Side-chain choices in a minibinder for a DUF493 domain-containing protein

The surface that the binder covers on its target, a DUF493 domain-containing protein, spans several strands, the neighbouring helices and the end of the chain. The binder has 63 residues and meets this surface with two helices.

Target sequence: MAEDKNTAEFYERLKKQLEDYTTWPSPYLYKFIIPANLEKIAEIEAIFDGTDAEITTRDSSKGAYSSVSIRVTMDSPEAVVKKYLEVSNVEGVISL

Starting binder sequence: RMYEEWSKDAKEELMEHTLMFIRAQENVEGLKARGASSPIIDFFATVMREILEEILKIVLDNL

In silico complex, binder last:
């Protein structure tokens, strides 16, 4: 509930900031934190299929969590937000 | 020399990392409010430190 409301406000603010700062297409960096799980990593990778994404992962020291960093060319602020929304369907993901 | 003189790519990278830092801080505050344990909070601290280091690198590379 509160996270959904805050997430919507974050995405609207992000989209406005992106429109102001650069032209598109443009490189964009995503970073997500997930419970460490190869299936969740594969879900995120599949969301970026067909793009020029470069994906790297890092595990926490005890291996309970992973960060997933994705550098990719995005066509527009709307495309950036759409990927955030698609990734938000992965259970347990936190978008940075 | 001045932020206004930086390349478009450098400005965008700085903006992107700054927004990530703010989002990570908001998530940490939410996790603490929900009583989350130390391992996830510690991992966020590690990730936030890495983001700050990248911000510093961007700034120093463009002075």
């Amino acid at each position: 509930m509160a996270e959904d409301k805050n997430t919507a406000e974050f995405y609207e603010r992000l989209k406005k900031q992106l429109e102001d700062y650069t032209t598109w297409p443009s490189p964009y960096l995503y970073k997500f934190i997930i419970p460490a799980n190869l299936e969740k990593i594969a879900e995120i990778e599949a969301i970026f299929d067909g793009t020029d994404a470069e994906i790297t992962t890092r595990d926490s020291s005890k291996g309970a969590y992973s960060s997933v960093s994705i550098r990719v060319t995005m066509d527009s602020p709307e495309a950036v937000v759409k990927k955030y929304l698609e990734v938000s369907n992965v259970e347990g993901v936190i978008s940075l | 020399r001045m932020y206004e003189e930086w390349s478009k790519d450098a400005k965008e990278e700085l903006m992107e990392h700054t927004l990530m830092f703010i989002r990570a801080q908001e998530n940490v505050e939410g996790l603490k409010a929900r009583g989350a344990s130390s391992p996830i909070i510690d991992f966020f601290a590690t990730v936030m430190r890495e983001i700050l280091e990248e911000i510093l690198k961007i700034v120093l590379d463009n002075l």

Every structure and outcome here is a model's prediction, untested in the laboratory. Each design alters the incumbent, the best binder so far, and is compared with it. All substitutions are in the binder.

Design 1 changes R to F at position 23, in the first helix. The starting binder cannot be placed reliably on the target, so the arginine has no assignable contacts. Would this variant be predicted to bind more weakly or more strongly?

Result: More weakly. Its placement is also uncertain, so contacts cannot explain the decline. The starting binder remains the incumbent.

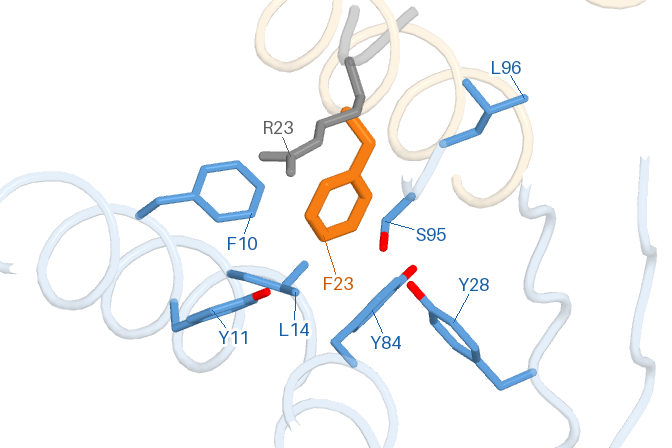
R to F at position 23, with the old side chain in gray, the new one in orange and target residues, including F10, Y84 and L96, in blue. Each close-up shows one of several predicted models, with close polar atoms joined by dashes; the text counts only contacts that most of the models share.

Design 2 changes E to R at position 12, in the first helix, where the glutamate's partners are likewise unknown. Does predicted binding survive the charge reversal?

Result: Yes, and it improves greatly. The binder now takes a definite position, with its R12 lying against target P27 and hydrogen bonding to that residue's backbone. Arginine can donate a hydrogen bond to a backbone carbonyl, as glutamate cannot, and the change in charge may also help. This design becomes the incumbent.

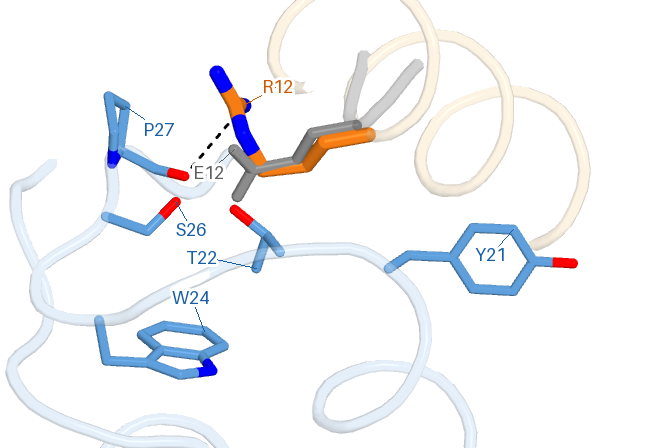
E to R at position 12, with target W24, S26 and P27.

Design 3 changes F to H at position 43, in the second helix. The phenylalanine nestles among target I33, D59, S60, Y65, S66 and S67. With histidine, would the binder be expected to hold on more firmly?

Result: No, less firmly. Histidine keeps target I33, S60 and Y65 but loses the rest. Its smaller, more polar ring probably fills the site less well, and the incumbent keeps F43.

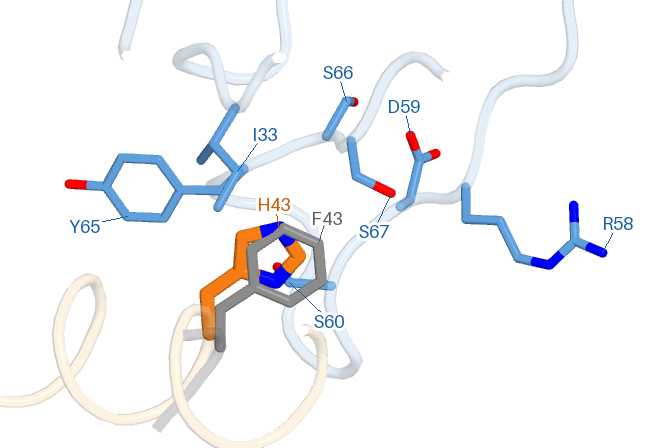
F to H at position 43, with target I33, S60, Y65 and S67.

Design 4 changes E to Q at position 16, where the first helix rests against target Y28. Is this likely to harm binding?

Result: No, it is predicted to help. Glutamine still touches target Y28 and adds hydrogen bonds to the backbone of target P27 and L29. The gain may come from removing a negative charge beside backbone carbonyls, and need not depend on the new bonds. The substitution is carried forward.

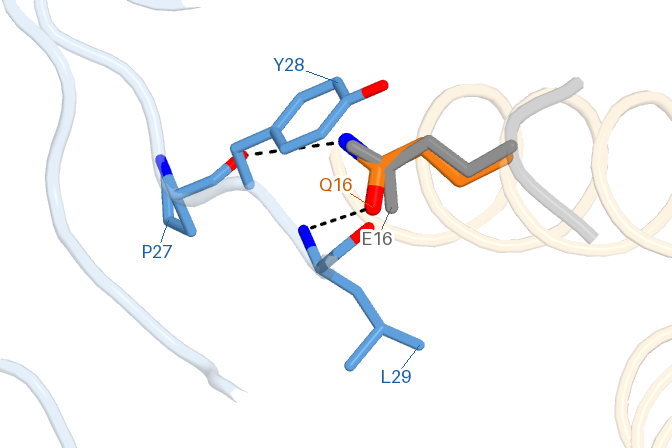
E to Q at position 16, with target P27, Y28 and L29.

Design 5 changes A to Y at position 24 and F to L at position 43. The alanine, in the first helix, touches target L96, while the phenylalanine occupies the site around target I33 and Y65. Would the pair make predicted binding weaker or stronger?

Result: Much weaker, and the binder no longer has a reliable placement. Tyrosine may crowd a tight spot, or leucine may underfill the ring's site, but their effects cannot be separated here. Neither is kept.

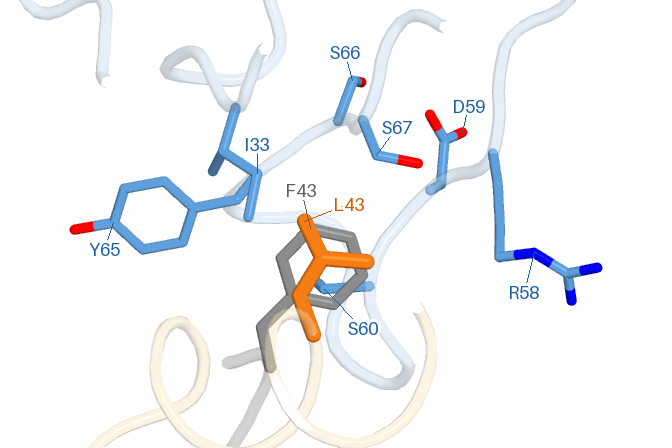
F to L at position 43, with target I33, R58, Y65 and S67.

Design 6 changes M to R at position 20, in the first helix. The methionine lies against target L29, K31 and L96. Does modelled binding come through intact?

Result: No, it weakens sharply. Arginine keeps those neighbours and hydrogen bonds to the backbone of target L29. However, binder Q16 loses its own bond to that backbone, binder H17 loses contact with the same leucine, and binder E13 loses its salt bridge to target R71. A positive charge among leucines and beside a lysine plausibly unsettles this stretch. The incumbent stands.

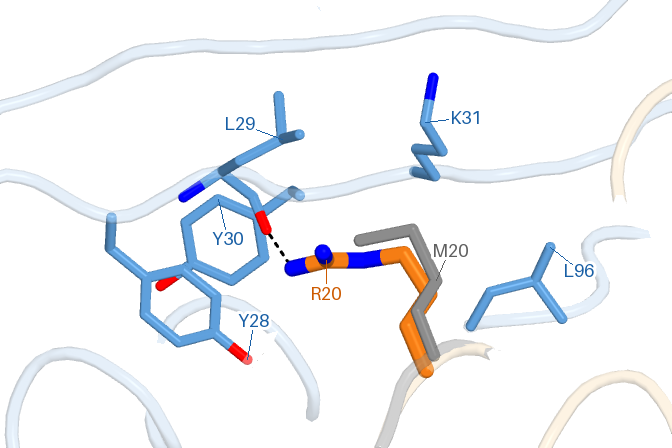
M to R at position 20, with target L29, K31 and L96.

Design 7 changes R to W at position 34, where the far end of the first helix touches target M1. Would tryptophan give a firmer predicted hold?

Result: No, a far looser one. Tryptophan finds no lasting partner on the target. Losing a contact at the tip of the target chain hardly explains so large an effect, so the cause is unclear. Binder R34 stays.

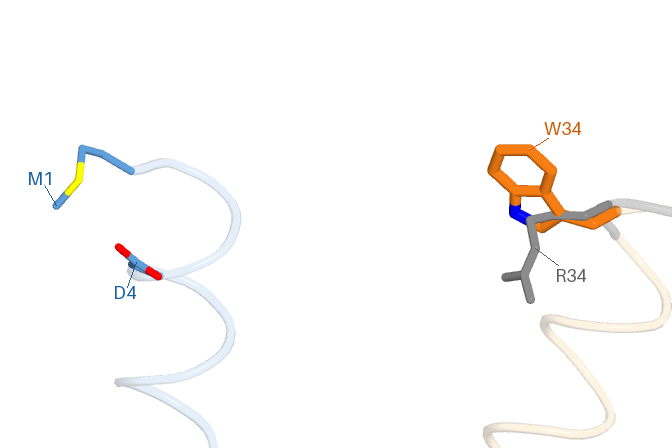
R to W at position 34, with target M1 and D4.

Design 8 changes Q to L at position 16. The glutamine touches target Y28 and hydrogen bonds to the backbone of target P27 and L29. Is leucine likely to be harmful?

Result: No, it is predicted to be about neutral. Leucine gives up the hydrogen bonds but stays against target Y28, and binder M15 gains contact with target Q17. This suggests that the bonds are dispensable, or that nonpolar contact makes up for them. The incumbent retains Q16.

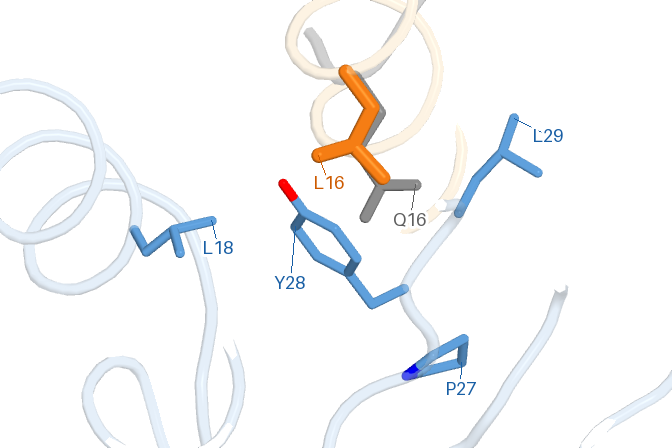
Q to L at position 16, with target L18, P27, Y28 and L29.

Design 9 changes A to E at position 24, where the alanine's methyl group meets target L96. Would the variant be expected to bind more weakly or more strongly?

Result: Far more weakly, with no dependable binding position, so alanine stays. As in design 5, a larger residue here accompanies the loss of a defined complex. Space is probably tight, and a charge would also suit a leucine neighbour poorly.

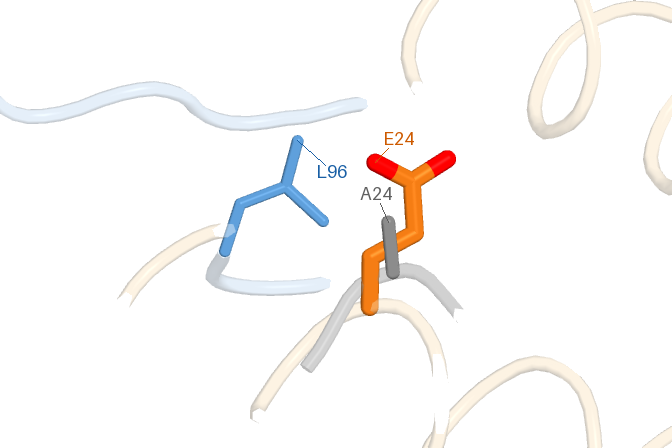
A to E at position 24, with target L96.

Design 10 changes E to Y at position 13, in the first helix. The glutamate forms a salt bridge with target R71. Does predicted binding survive the substitution intact?

Result: No, it weakens greatly. Tyrosine makes no persistent contact with the target, and the lost charge pairing is the likely cost. The incumbent keeps E13.

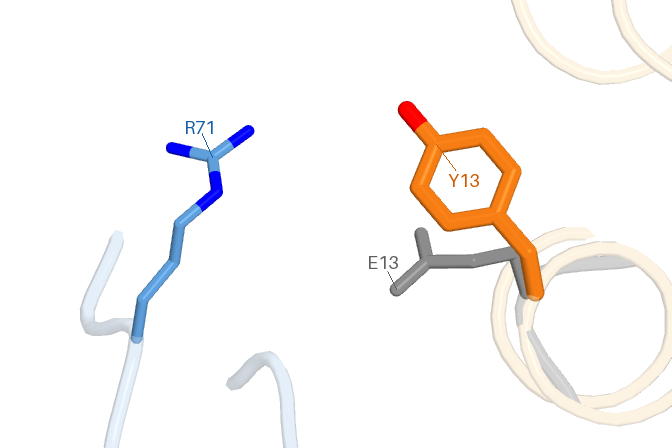
E to Y at position 13, with target R71.

Design 11 changes M to L at position 20, where methionine sits among target L29, K31 and L96. With leucine, would the modelled binder hold on more firmly?

Result: Yes, more firmly. Leucine touches the same residues, so the contacts alone do not explain the gain. It keeps the site nonpolar, unlike arginine, and being less flexible than methionine it may lose less freedom on binding. This design becomes the incumbent.

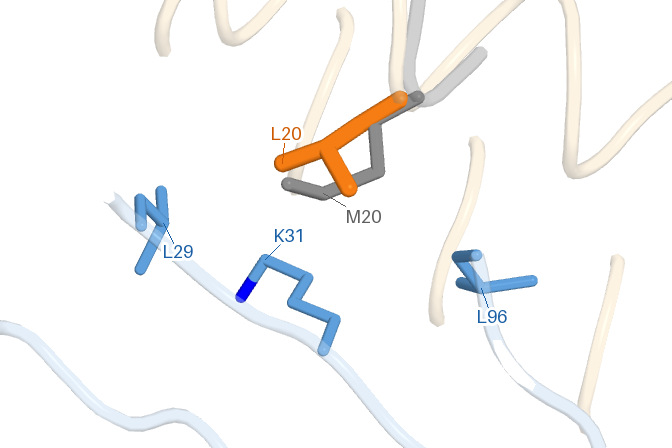
M to L at position 20, with target L29, K31 and L96.

Design 12 changes N to Y at position 27, where the first helix meets target I94. Is this likely to hurt binding?

Result: Yes, it is predicted to be harmful. Tyrosine still touches target I94, but binder L19 parts from target Q17. The bulky ring may nudge the helix without gaining a new partner. Binder N27 is retained.

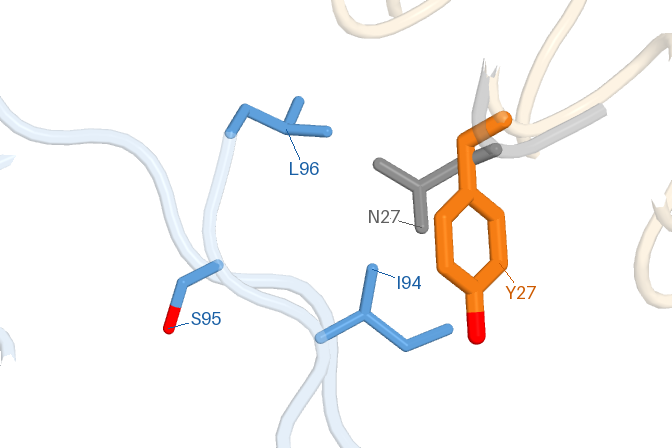
N to Y at position 27, with target I94, S95 and L96.

Design 13 changes F to Q at position 44, in the second helix. The phenylalanine contacts target I33, I94 and L96. Would predicted binding be weaker or stronger?

Result: Probably neither; the two are roughly equal. Glutamine touches only target I33, and binder A24 loses target L96. Meanwhile, binder N27 hydrogen bonds to the backbone of target S95 and binder I40 reaches target I94, which may offset the losses. The incumbent is unchanged.

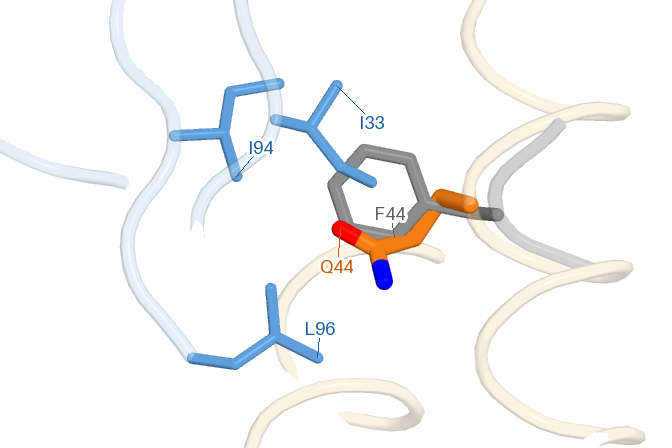
F to Q at position 44, with target I33, I94 and L96.

Design 14 changes I to M at position 40, where the second helix leans on target Y65. Would methionine be expected to tighten the binder's hold?

Result: No, the predicted hold loosens. Methionine reaches both target Y65 and I94, and binder N27 gains a hydrogen bond to the backbone of target S95, but binder L19 loses target Q17. Added contacts in one place may come at the expense of the fit elsewhere. Isoleucine stays.

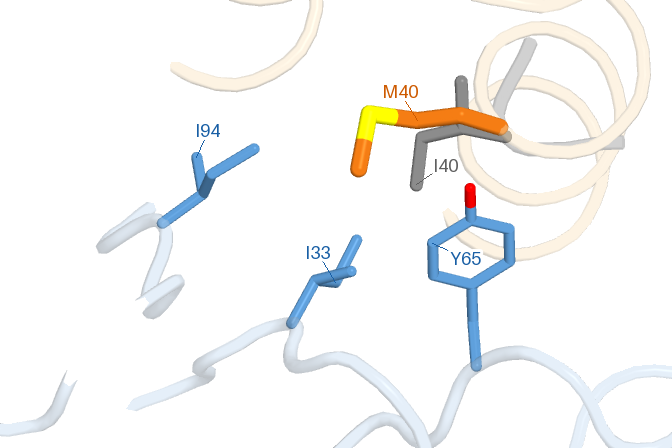
I to M at position 40, with target I33, Y65 and I94.

Design 15 changes R to Y at position 23. In the incumbent, the arginine lies against target F10 and L96 and hydrogen bonds to target Y84 and the backbone of target L96. Is tyrosine likely to harm binding?

Result: Yes, the predicted harm is large. Tyrosine touches target F10 and L14 and hydrogen bonds to target Q17, but arginine's bonds are gone. Contacts shift elsewhere too: binder L19 loses target Q17, binder N27 trades target I94 for the backbone of target S95, and binder I40 and V47 gain target I94 and L96, respectively. These gains apparently cannot replace arginine's hydrogen bonds at the end of the target chain. Phenylalanine also fares worse here in design 1, and binder R23 stays.

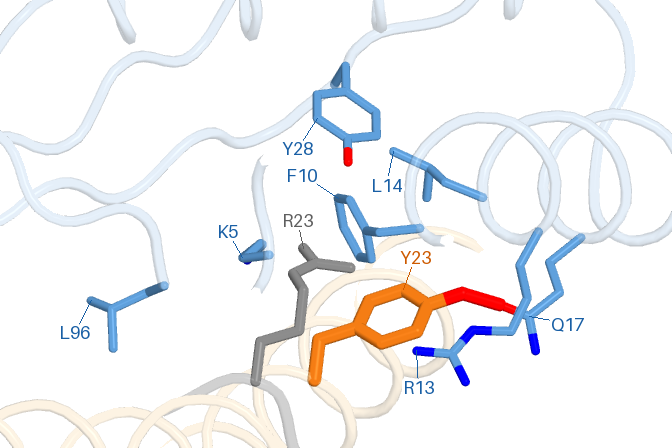
R to Y at position 23, with target F10, L14, Q17 and L96.

Design 16 changes F to V at position 44 and M to R at position 48, both in the second helix. The phenylalanine touches target I33, I94 and L96, while the methionine has no consistent target partner. Does predicted binding survive both substitutions?

Result: Yes, and it improves. Valine touches only target I33, and arginine makes no lasting target contact. Binder I40 gains target I94, and binder F43 gains target R58. A smaller residue may let the helix settle, or arginine may suit an exposed position, but neither can be credited alone. Both are carried forward.

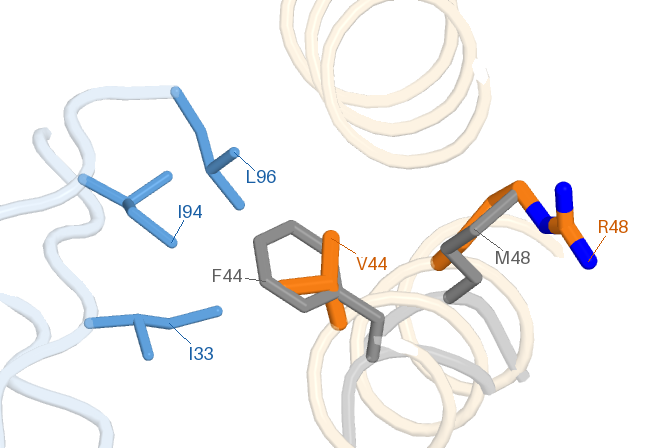
F to V at position 44 and M to R at position 48, with target I33, I94 and L96.

Design 17 changes Q to V at position 16, where glutamine contacts target Y28 and hydrogen bonds to the backbone of target P27 and L29. Would valine be predicted to make binding weaker or stronger?

Result: Probably neither. Valine rests against target Y28 and L29 without those hydrogen bonds. Glutamine, leucine and valine perform alike, which suggests that being rid of glutamate's charge is what matters here. The incumbent keeps Q16.

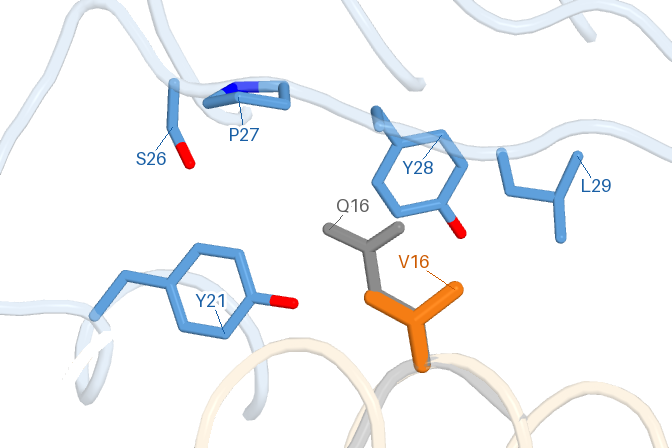
Q to V at position 16, with target P27, Y28 and L29.

The best binder overall is design 16, which has a confidently modelled interface and is predicted to bind far better than the start. It carries E to R at position 12, E to Q at position 16, M to L at position 20, F to V at position 44 and M to R at position 48.

Final binder sequence: RMYEEWSKDAKRELMQHTLLFIRAQENVEGLKARGASSPIIDFVATVRREILEEILKIVLDNL

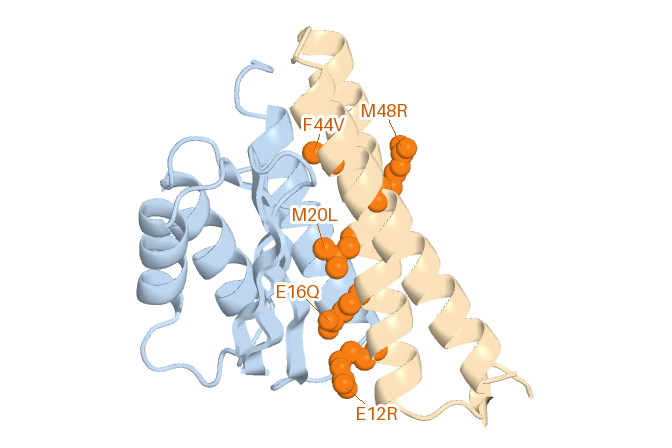
The whole final complex, with the target in pale blue, the binder in pale orange and the side chains that differ from the start as orange spheres.

Against this target, the predictions favor a first helix with a nonpolar centre and polar anchors around it. At the centre, binder L20 meets target L29, K31 and L96, and the small binder A24 fits against target L96. The anchors are binder R12 against target P27, binder E13 paired with target R71, and binder R23 hydrogen bonded to target Y28, Y84 and the backbone of L96. Binder position 16 accepts uncharged side chains, polar or nonpolar. Salt bridges from binder E26 to target R13 and from binder E50 to target R58 also appear, though no substitution tests them.

On the second helix, the predictions favor phenylalanine at position 43, spread across the site around target I33 and Y65, and isoleucine over methionine at position 40. Position 44 needs no aromatic ring, and valine there does well together with arginine at position 48. The choices they disfavor in the binder are glutamate at positions 12 and 16, arginine at position 20, a larger residue at position 24, histidine at position 43, and aromatic replacements at positions 13, 23, 27 and 34.